Designing a minibinder for a ricin B lectin domain

The target is a ricin B lectin domain-containing protein from Agaricineae.

Target sequence: MSNSPQIVALPPGVYNIQISGQNVVNPNSNGGQLFVTTASGTEAKQQWLISGNGIMLAMDVGTYSYTDLSQGGTPQQVNRSNVNKIEWIITGVKASSTDSSFTGSIMTNDNSKRYWGLNGNNVQLQDAAATWTFVPA

Starting minibinder: SKEVQREYKRLLKAMRILKREVKRIEEMLEKLEEPSVEGKQYKKASEKTVKVLKRKIKETKRELREYREEHGGEEGDDDEDD

In silico complex, binder last:
């Protein structure tokens, strides 16, 4: 009966953060909005270290940047930051029964309980949880 | 130059973060009791992650060494302990 999905902790690791077959990309510029594009397991801009506190560190050699929120706008954007990092809560984590991936949602670590979602290909906050797939890279 | 200094400092910061995460994961693995099926999967994923991070540490050390050689060795003693 271990075939049933169950809630687990997301282990520390380097992941592609995926939705609908597209991966989250570290944009080229400080302050740029995270976006999704065609998945590539070998593309360094699509690799993220997710560590115990939900820290999202882009594994792009030479940039090693974090995620932050836009300082304004409705809804707030999830942006690259070379200097600021925020901690995210990764909730509802379930291990895949067919491969080594996990699913879950990425939520703000504050009282607002807003989640990573998409507007087109751009990553921004939304009120409803979206399901992301964490694929070991 | 100013851009070279920023790049070097970014690589040093990345090195510290990667090493801290390796240490944290290795300490967690030392405390992990012989686990259920789910715990064994968690352990295996964590061990793979350590291997990936150690590879990235080696790559970052090489980049730091190359920067020091290219720019006269300025501020090059920060990573010798690691």
């Amino acid at each position: 009966m271990s075939n049933s999905p169950q809630i687990v902790a997301l282990p520390p690791g380097v992941y592609n953060i995926q939705i609908s077959g597209q991966n989250v990309v570290n944009p080229n510029s400080n302050g740029g909005q995270l976006f999704v594009t065609t998945a590539s397991g070998t593309e360094a801009k699509q690799q993220w270290l997710i560590s115990g506190n939900g820290i999202m560190l882009a594994m792009d050699v030479g940039t090693y940047s974090y995620t932050d929120l836009s300082q304004g706008g409705t809804p707030q954007q999830v942006n690259r930051s070379n200097v600021n990092k925020i901690e995210w809560i990764i909730t509802g984590v379930k291990a895949s029964s067919t491969d080594s991936s996990f699913t879950g949602s990425i939520m703000t670590n504050d009282n607002s309980k807003r989640y990573w979602g998409l507007n087109g290909n751009n990553v921004q906050l939304q009120d409803a949880a979206a399901t992301w797939t964490f694929v070991p890279a | 130059s100013k851009e070279v200094q920023r790049e070097y400092k970014r690589l040093l910061k990345a090195m510290r973060i990667l090493k801290r995460e390796v240490k944290r994961i290795e300490e967690m693995l030392e405390k992990l009791e012989e686990p259920s099926v789910e715990g064994k999967q968690y352990k295996k994923a964590s061990e793979k992650t350590v291997k990936v991070l150690k590879r990235k540490i080696k790559e970052t050390k090489r980049e730091l060494r190359e920067y020091r050689e290219e720019h006269g060795g300025e501020e090059g003693d920060d990573d010798e302990d690691d």

All structures and outcomes here are computed, not measured, with each effect found by comparing the predicted interfaces of two designs.

What does L18A+I25M+Y42K do to the starting design, our baseline? It makes binding less likely, by the model, which finds no reliable way to dock the variant. In the baseline, the binder's first helix rests Leu18 on the target's Tyr64 and Ile25 on its Pro12, while Tyr42, in the second helix, covers the target's Ala9, Pro11 and Pro12. Aromatic rings pack well against proline, and a charged lysine is probably a poor substitute, though any of the mutations could be responsible.

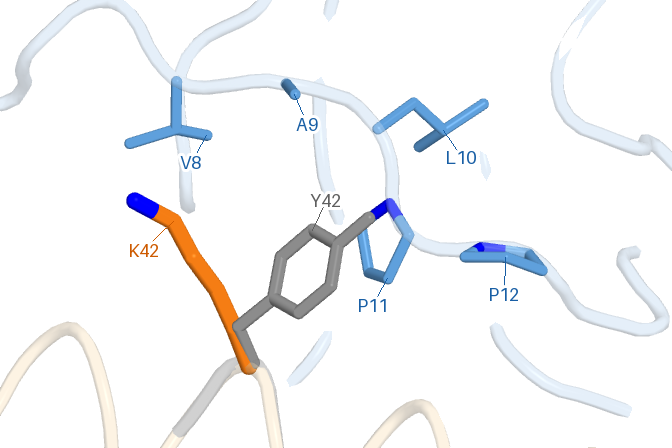
Y42K near target Ala9, Pro11 and Pro12, with the variant laid onto the baseline's pose, the old side chain gray, the new one orange and target residues blue. Dashes in these pictures mark polar contacts in a single prediction; the text goes by what most predictions agree on, which may be fewer bonds.

How does R24V+Y42E compare? This design is predicted to be less likely to bind, and its position on the target is uncertain. Valine cannot make the hydrogen bond that Arg24, in the binder's first helix, gives to the target's Ser51. Glutamate, meanwhile, brings a negative charge to the position facing the target's nonpolar proline loop.

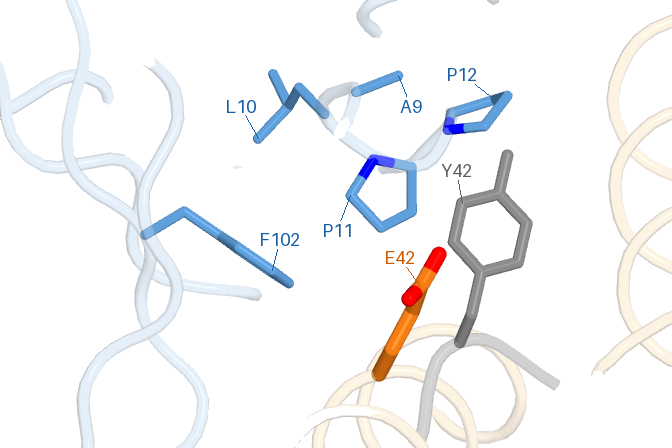
Y42E beside target Ala9, Leu10, Pro11 and Pro12.

What about A14W+E38S+T60W? The modelled chance of binding stays about level, so the baseline is unchanged. Where the binder's Ala14 touches the target's Tyr64, Trp14 also reaches Leu57, Met59 and Val61. In the second helix, Ser38 and Trp60 settle on the target's Val8 and Val61, replacing residues that only graze its surface. The binder's Arg10 also gains hydrogen bonds to target Gly62 and Tyr64. There appears to be room for large rings, but the contacts do not explain why they bring no net gain.

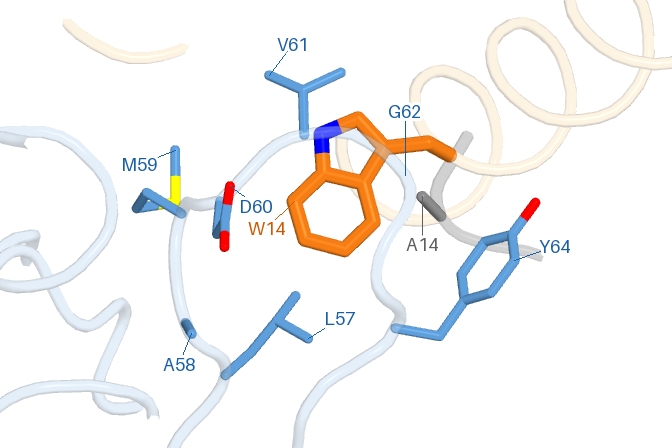
A14W with target Leu57, Met59, Val61 and Tyr64.

Where does E21N+Y42I+V52A land? Behind the baseline: the model rates it less likely to bind and cannot place it with confidence. The binder's Glu21, in the first helix, normally lies against the target's Leu49, and its Val52, in the second, just brushes Val14. Both get shorter. Isoleucine keeps position 42 hydrophobic, but its branched shape may not cover the target's prolines as a flat ring does.

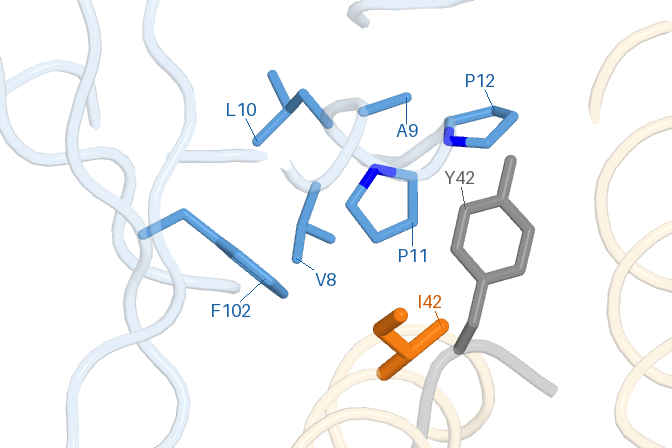
Y42I beside target Ala9, Pro11, Pro12 and Phe102.

What happens with R24E+Y42A? Binding again becomes less likely in the prediction, and no clear complex emerges. Glutamate reverses the charge of the binder residue that hydrogen-bonds to the target's Ser51, while alanine removes the ring lying over its Pro11 and Pro12. The lost packing is a plausible cause, but the two effects cannot be separated.

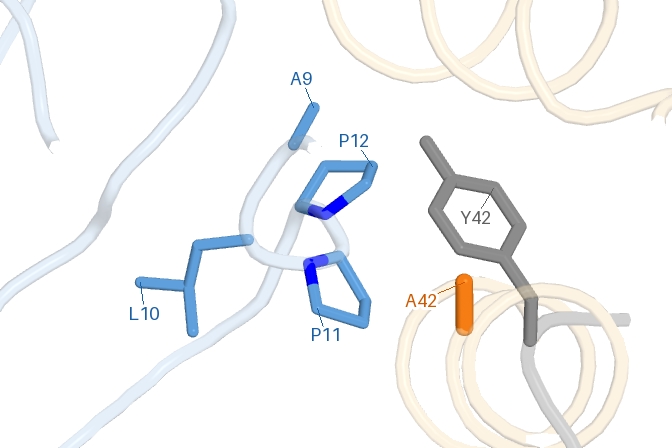
Y42A next to target Ala9, Pro11 and Pro12.

How does the model treat E21S+T49L+K56L? It judges the design less likely to bind and leaves the docking unresolved. Thr49, in the binder's second helix, ordinarily packs against the target's Pro12 and Gly13 and hydrogen-bonds to the Pro12 backbone. Leucine is bulkier and has no hydroxyl for that bond. The other mutations disturb binder Glu21 on target Leu49, and binder Lys56 on target Met59.

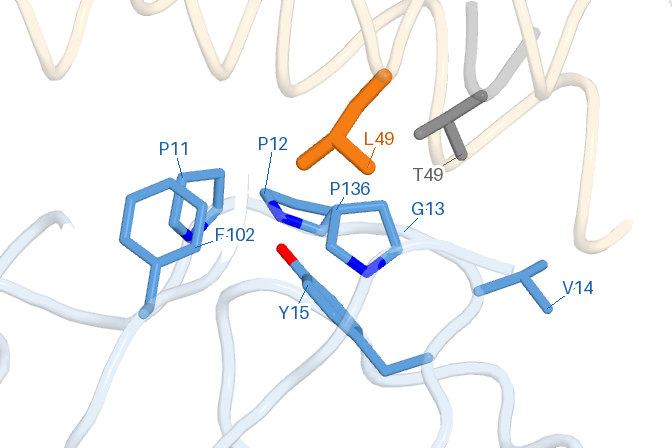
T49L among target Pro12, Gly13 and Val14.

What comes of K13S+A14D+L18A, all in the binder's first helix? The result is less likely to bind, by the model, with no dependable pose. In the baseline, Lys13 leans on the target's Tyr66, and Ala14 and Leu18 share its Tyr64. Trimming two long side chains and adding a charge between them probably leaves those rings with little nonpolar surface to meet.

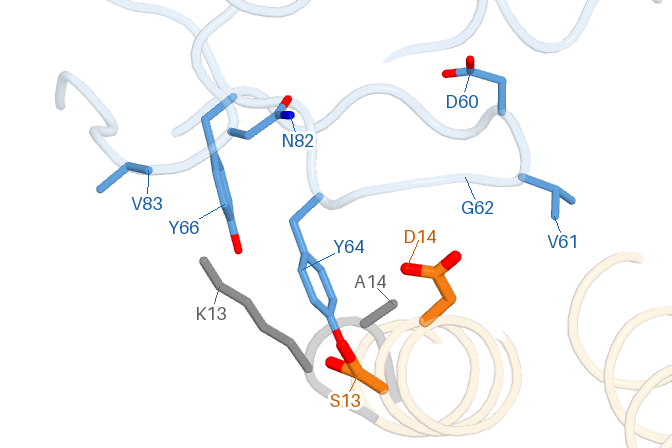
K13S and A14D near target Tyr64, Tyr66 and Asn82.

And R24E+E38A+K56A? The predicted likelihood of binding falls, and the binder's placement is unclear. Its Glu38 hardly reaches the target's Gln6, so there is little contact to lose there. The likelier costs are Arg24's hydrogen bond to target Ser51 and Lys56's packing on target Met59, which alanine is probably too short to maintain.

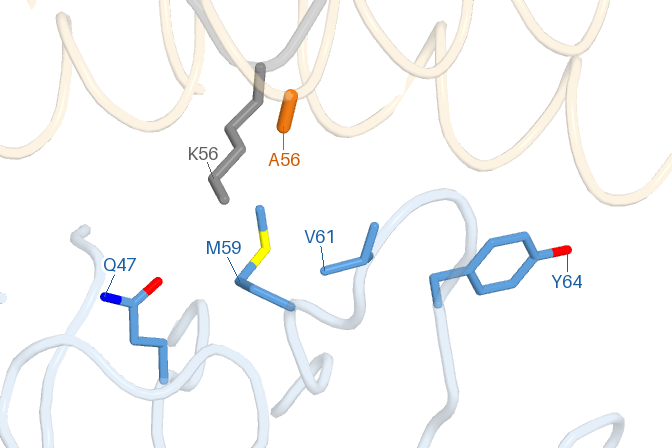
K56A near target Met59, Val61 and Tyr64.

What is the effect of I25Y+T49S? The pair leaves the design less likely to bind in the model, without a trustworthy docking. Both original binder residues touch the target's Pro12, one from each helix. Serine retains threonine's hydroxyl but lacks its methyl group, and tyrosine needs more room than isoleucine. This suggests that shape matters around that proline, whichever mutation is at fault.

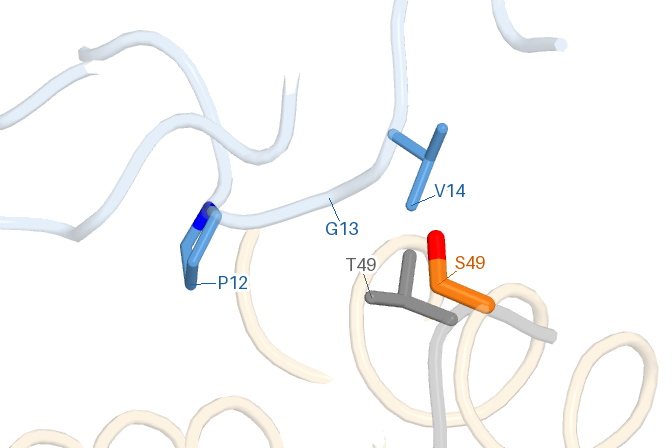
T49S beside target Pro12, Gly13 and Val14.

How does T49L+E63M fare? It too comes out less likely to bind, and the model settles on no convincing arrangement. Glu63, further along the binder's second helix, only skims the target's Val61. Suspicion therefore falls mainly on leucine at 49, which gives up the hydrogen bond to the target's Pro12 backbone, although it is never tested alone.

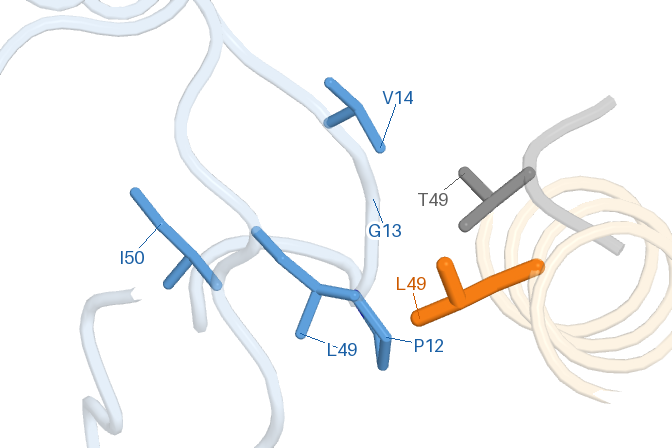
T49L with target Pro12, Gly13, Val14 and Leu49.

What do we get from A14L+E38Q? By the model, a design less likely to bind, whose pose is in doubt. The binder's Ala14 sits against the target's Tyr64, while Glu38 is at the fringe near its Gln6. Crowding by leucine is tempting to blame, but the larger tryptophan fits at 14 in an earlier design. The contacts offer no clear explanation.

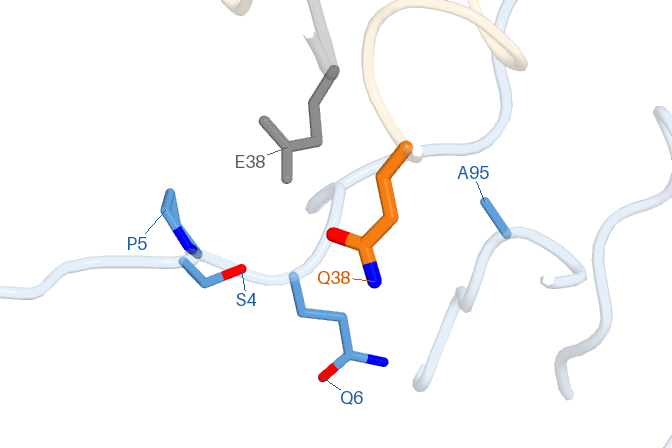
E38Q near target Pro5, Gln6 and Ala95.

What does L18M+V52R change? The model finds this design more likely to bind, and it becomes the baseline, with both mutations carried forward. The binder's Met18 keeps leucine's contact with the target's Tyr64. Where Val52 scarcely reaches the target's Val14, Arg52 packs against it and hydrogen-bonds to target Gln47 and the backbone of Ala137. Arginine seems well suited, with a long stem for the valine and a polar tip for the groups beyond, but Met18 may share the credit. The gain comes even though binder Lys56 loses its packing on target Met59.

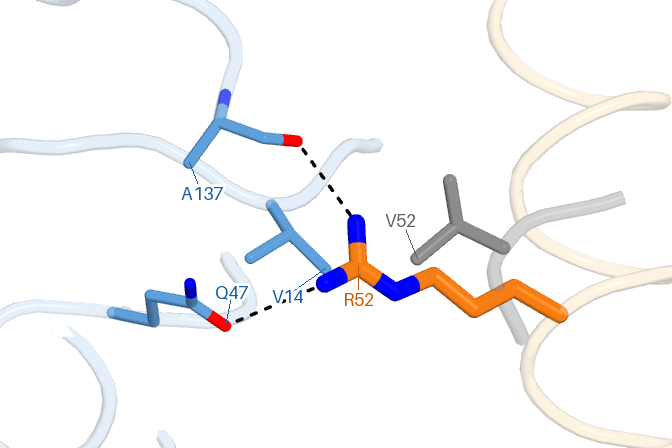
V52R with target Val14, Gln47 and Ala137.

How does G39A+K56V do on this baseline? It is less likely to bind, according to the model. In the binder's second helix, position 39 has no lasting target contact either way, and position 56 trades a glancing touch on the target's Tyr64 for equally faint ones on Met59 and Asp60. Elsewhere, binder Ile17 moves from target Leu57 to Met56, and binder Arg10 leaves target Gly62. The cost may be indirect, perhaps because valine is less comfortable in a helix than lysine.

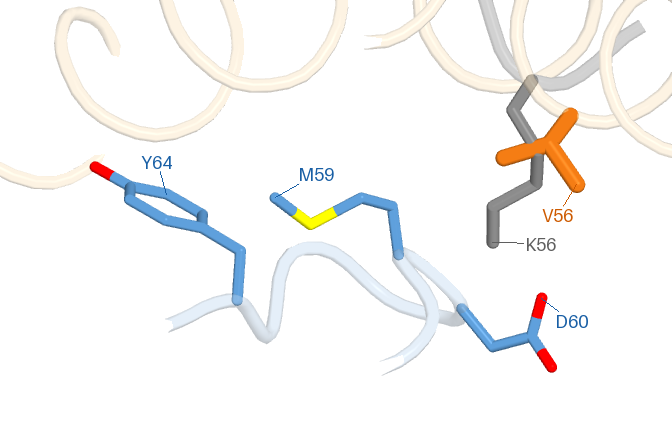
K56V near target Met59, Asp60 and Tyr64.

What follows from I25L+E38N? Predicted binding becomes less likely. The binder's Leu25 and Asn38 keep their predecessors' contacts with the target's Pro12 and Val8, yet the whole pose shifts. Binder Lys13 gains packing on target Tyr66, but Ile17 and Glu21 come off the target's Leu57 and Leu49, and Arg10 moves from its Gly62 toward the like-charged Arg80. That rearrangement may account for the loss.

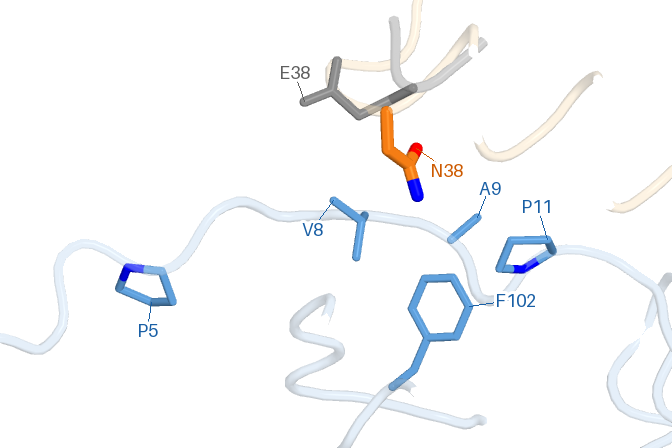
E38N beside target Pro5, Val8 and Ala9.

How about M28I+P35D+Y42I? The model makes this design far less likely to bind and offers no credible docking. In the baseline, Met28 of the binder's first helix packs on the target's Pro12 and Gly52, and Tyr42 spans its loop from Ala9 to Pro12. Two branched isoleucines may fit that surface poorly. Pro35, in a binder loop, has no regular target contact, though replacing it could alter the loop's shape.

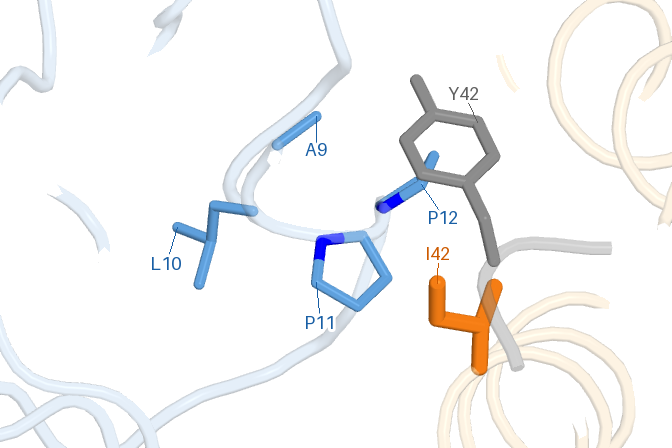
Y42I against target Ala9, Leu10, Pro11 and Pro12.

Where does E21D+R24L+M28Q leave things? The computed chance of binding drops sharply, and the pose is indeterminate. The binder's Glu21 packs on the target's Leu49 and hydrogen-bonds to Ser51 in the baseline, and the shorter aspartate may not reach. Glutamine makes position 28 polar beside the target's Pro12. Binder Arg24 by now has only light contact around target Ser51, making it a less obvious cause.

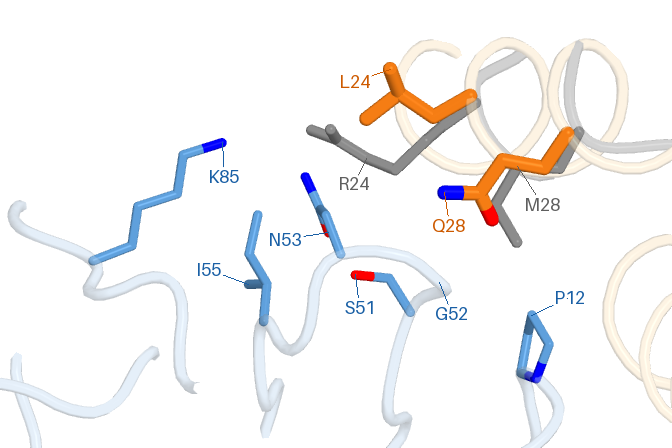
R24L and M28Q near target Pro12, Ser51, Gly52 and Asn53.

What does the model make of R24V+Y42I? It rates the design much less likely to bind and cannot say where it would sit. Since the binder's Arg24 only brushes the target's Ser51, Gly52, Asn53 and Ile55, losing Tyr42 from the proline loop is the stronger suspect. Hydrophobic character alone does not appear to be enough at that position.

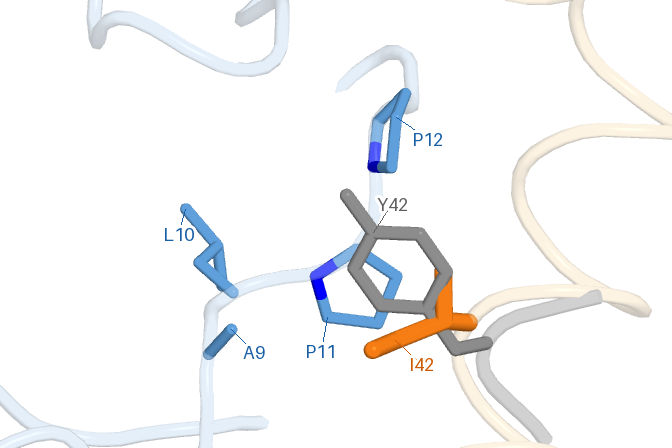
Y42I near target Ala9, Pro11 and Pro12, with the variant laid onto the baseline's pose.

What happens with K13E+I17F+E27K, all in the first helix? This design is far more likely to bind, by the model, and all three mutations enter the baseline. Where the binder's Ile17 packs on the target's Leu57, Phe17 spreads across Leu49, Ser51, Ile55, Leu57 and Tyr66, a largely hydrophobic patch of strands that seems to suit a broad ring. At binder position 13, lysine's hydrogen bond to the target's Asn82 backbone gives way to glutamate's salt bridge with Lys85. Position 27 stays clear of the target.

The pose also shifts. The binder's Arg10, Leu11 and Ala14 gain packing on the target's Asn82, Tyr64 and Leu57 respectively, while Arg10 leaves Gly62, Glu21 leaves Leu49 and Met28 leaves Pro12. The ring and the salt bridge are both plausible contributors, but neither is tested separately.

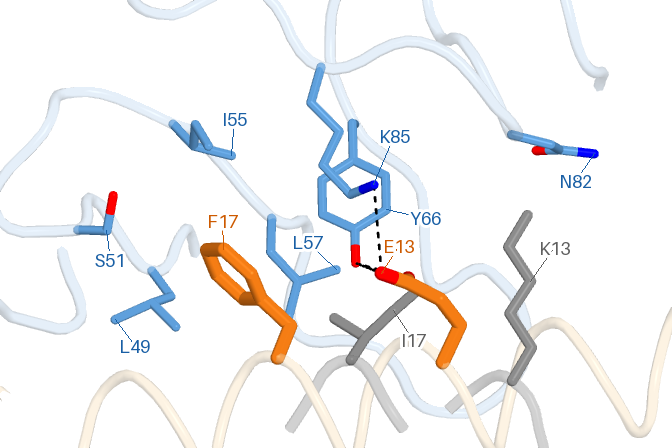
I17F and K13E with target Leu49, Ile55, Leu57, Tyr66 and Lys85.

And how does R10T+R24D+Y42M compare? Binding is less likely in the prediction, so the baseline stands. Threonine removes the binder's positive charge near the target's Arg80, but also loses Arg10's hydrogen bond to the Tyr64 backbone and its packing on Asn82. Binder Asp24 drops arginine's faint contacts. Met42 holds the target's Pro11 and reaches Pro136, but gives up Ala9 and Pro12. As the pose shifts, binder Glu13 loses its salt bridge, and new packing elsewhere, including Glu21 on target Leu49, apparently fails to compensate.

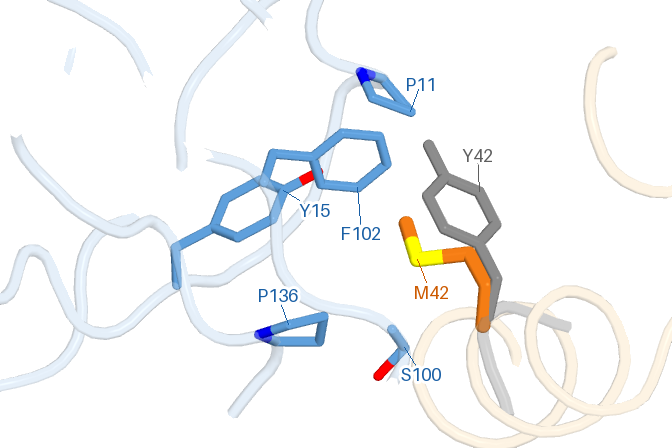
Y42M near target Pro11 and Pro136, with the previous binder laid onto the new pose.

The best design overall is thus L18M+V52R+K13E+I17F+E27K. It is predicted to be far more likely to bind than the start, and the model is confident in its interface.

Final minibinder: SKEVQREYKRLLEAMRFMKREVKRIEKMLEKLEEPSVEGKQYKKASEKTVKRLKRKIKETKRELREYREEHGGEEGDDDEDD

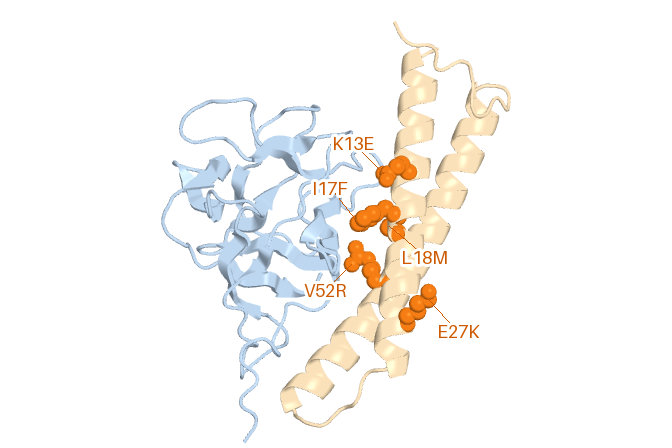
The whole final complex, with the target pale blue, the binder pale orange and side chains that differ from the start as orange spheres.

So what does this target want? Along the binder's first helix, the predictions favor an aromatic ring at 17 over the target's Leu49, Ile55, Leu57 and Tyr66, with nonpolar residues at 11, 14 and 18 around its Tyr64. They favor an acid at 13 facing target Lys85, and keeping Arg10 and Glu21, whose long side chains both pack and hydrogen-bond. At the target's proline loop, the preferred binder residues are Ile25 and Tyr42 for packing and Thr49 for a small, snug hydrogen-bond donor. Arginine at 52 adds reach to the target's Gln47 and Ala137, and Lys56 ends up lying against its Met59 and Tyr64.

The predictions argue against replacing Tyr42 or Thr49, shortening Glu21, or stripping nonpolar surface from around the target's tyrosines, and extra bulk at binder positions 14 and 60 brings no clear benefit. Because every design combines mutations, these preferences are inferred from patterns rather than established one residue at a time.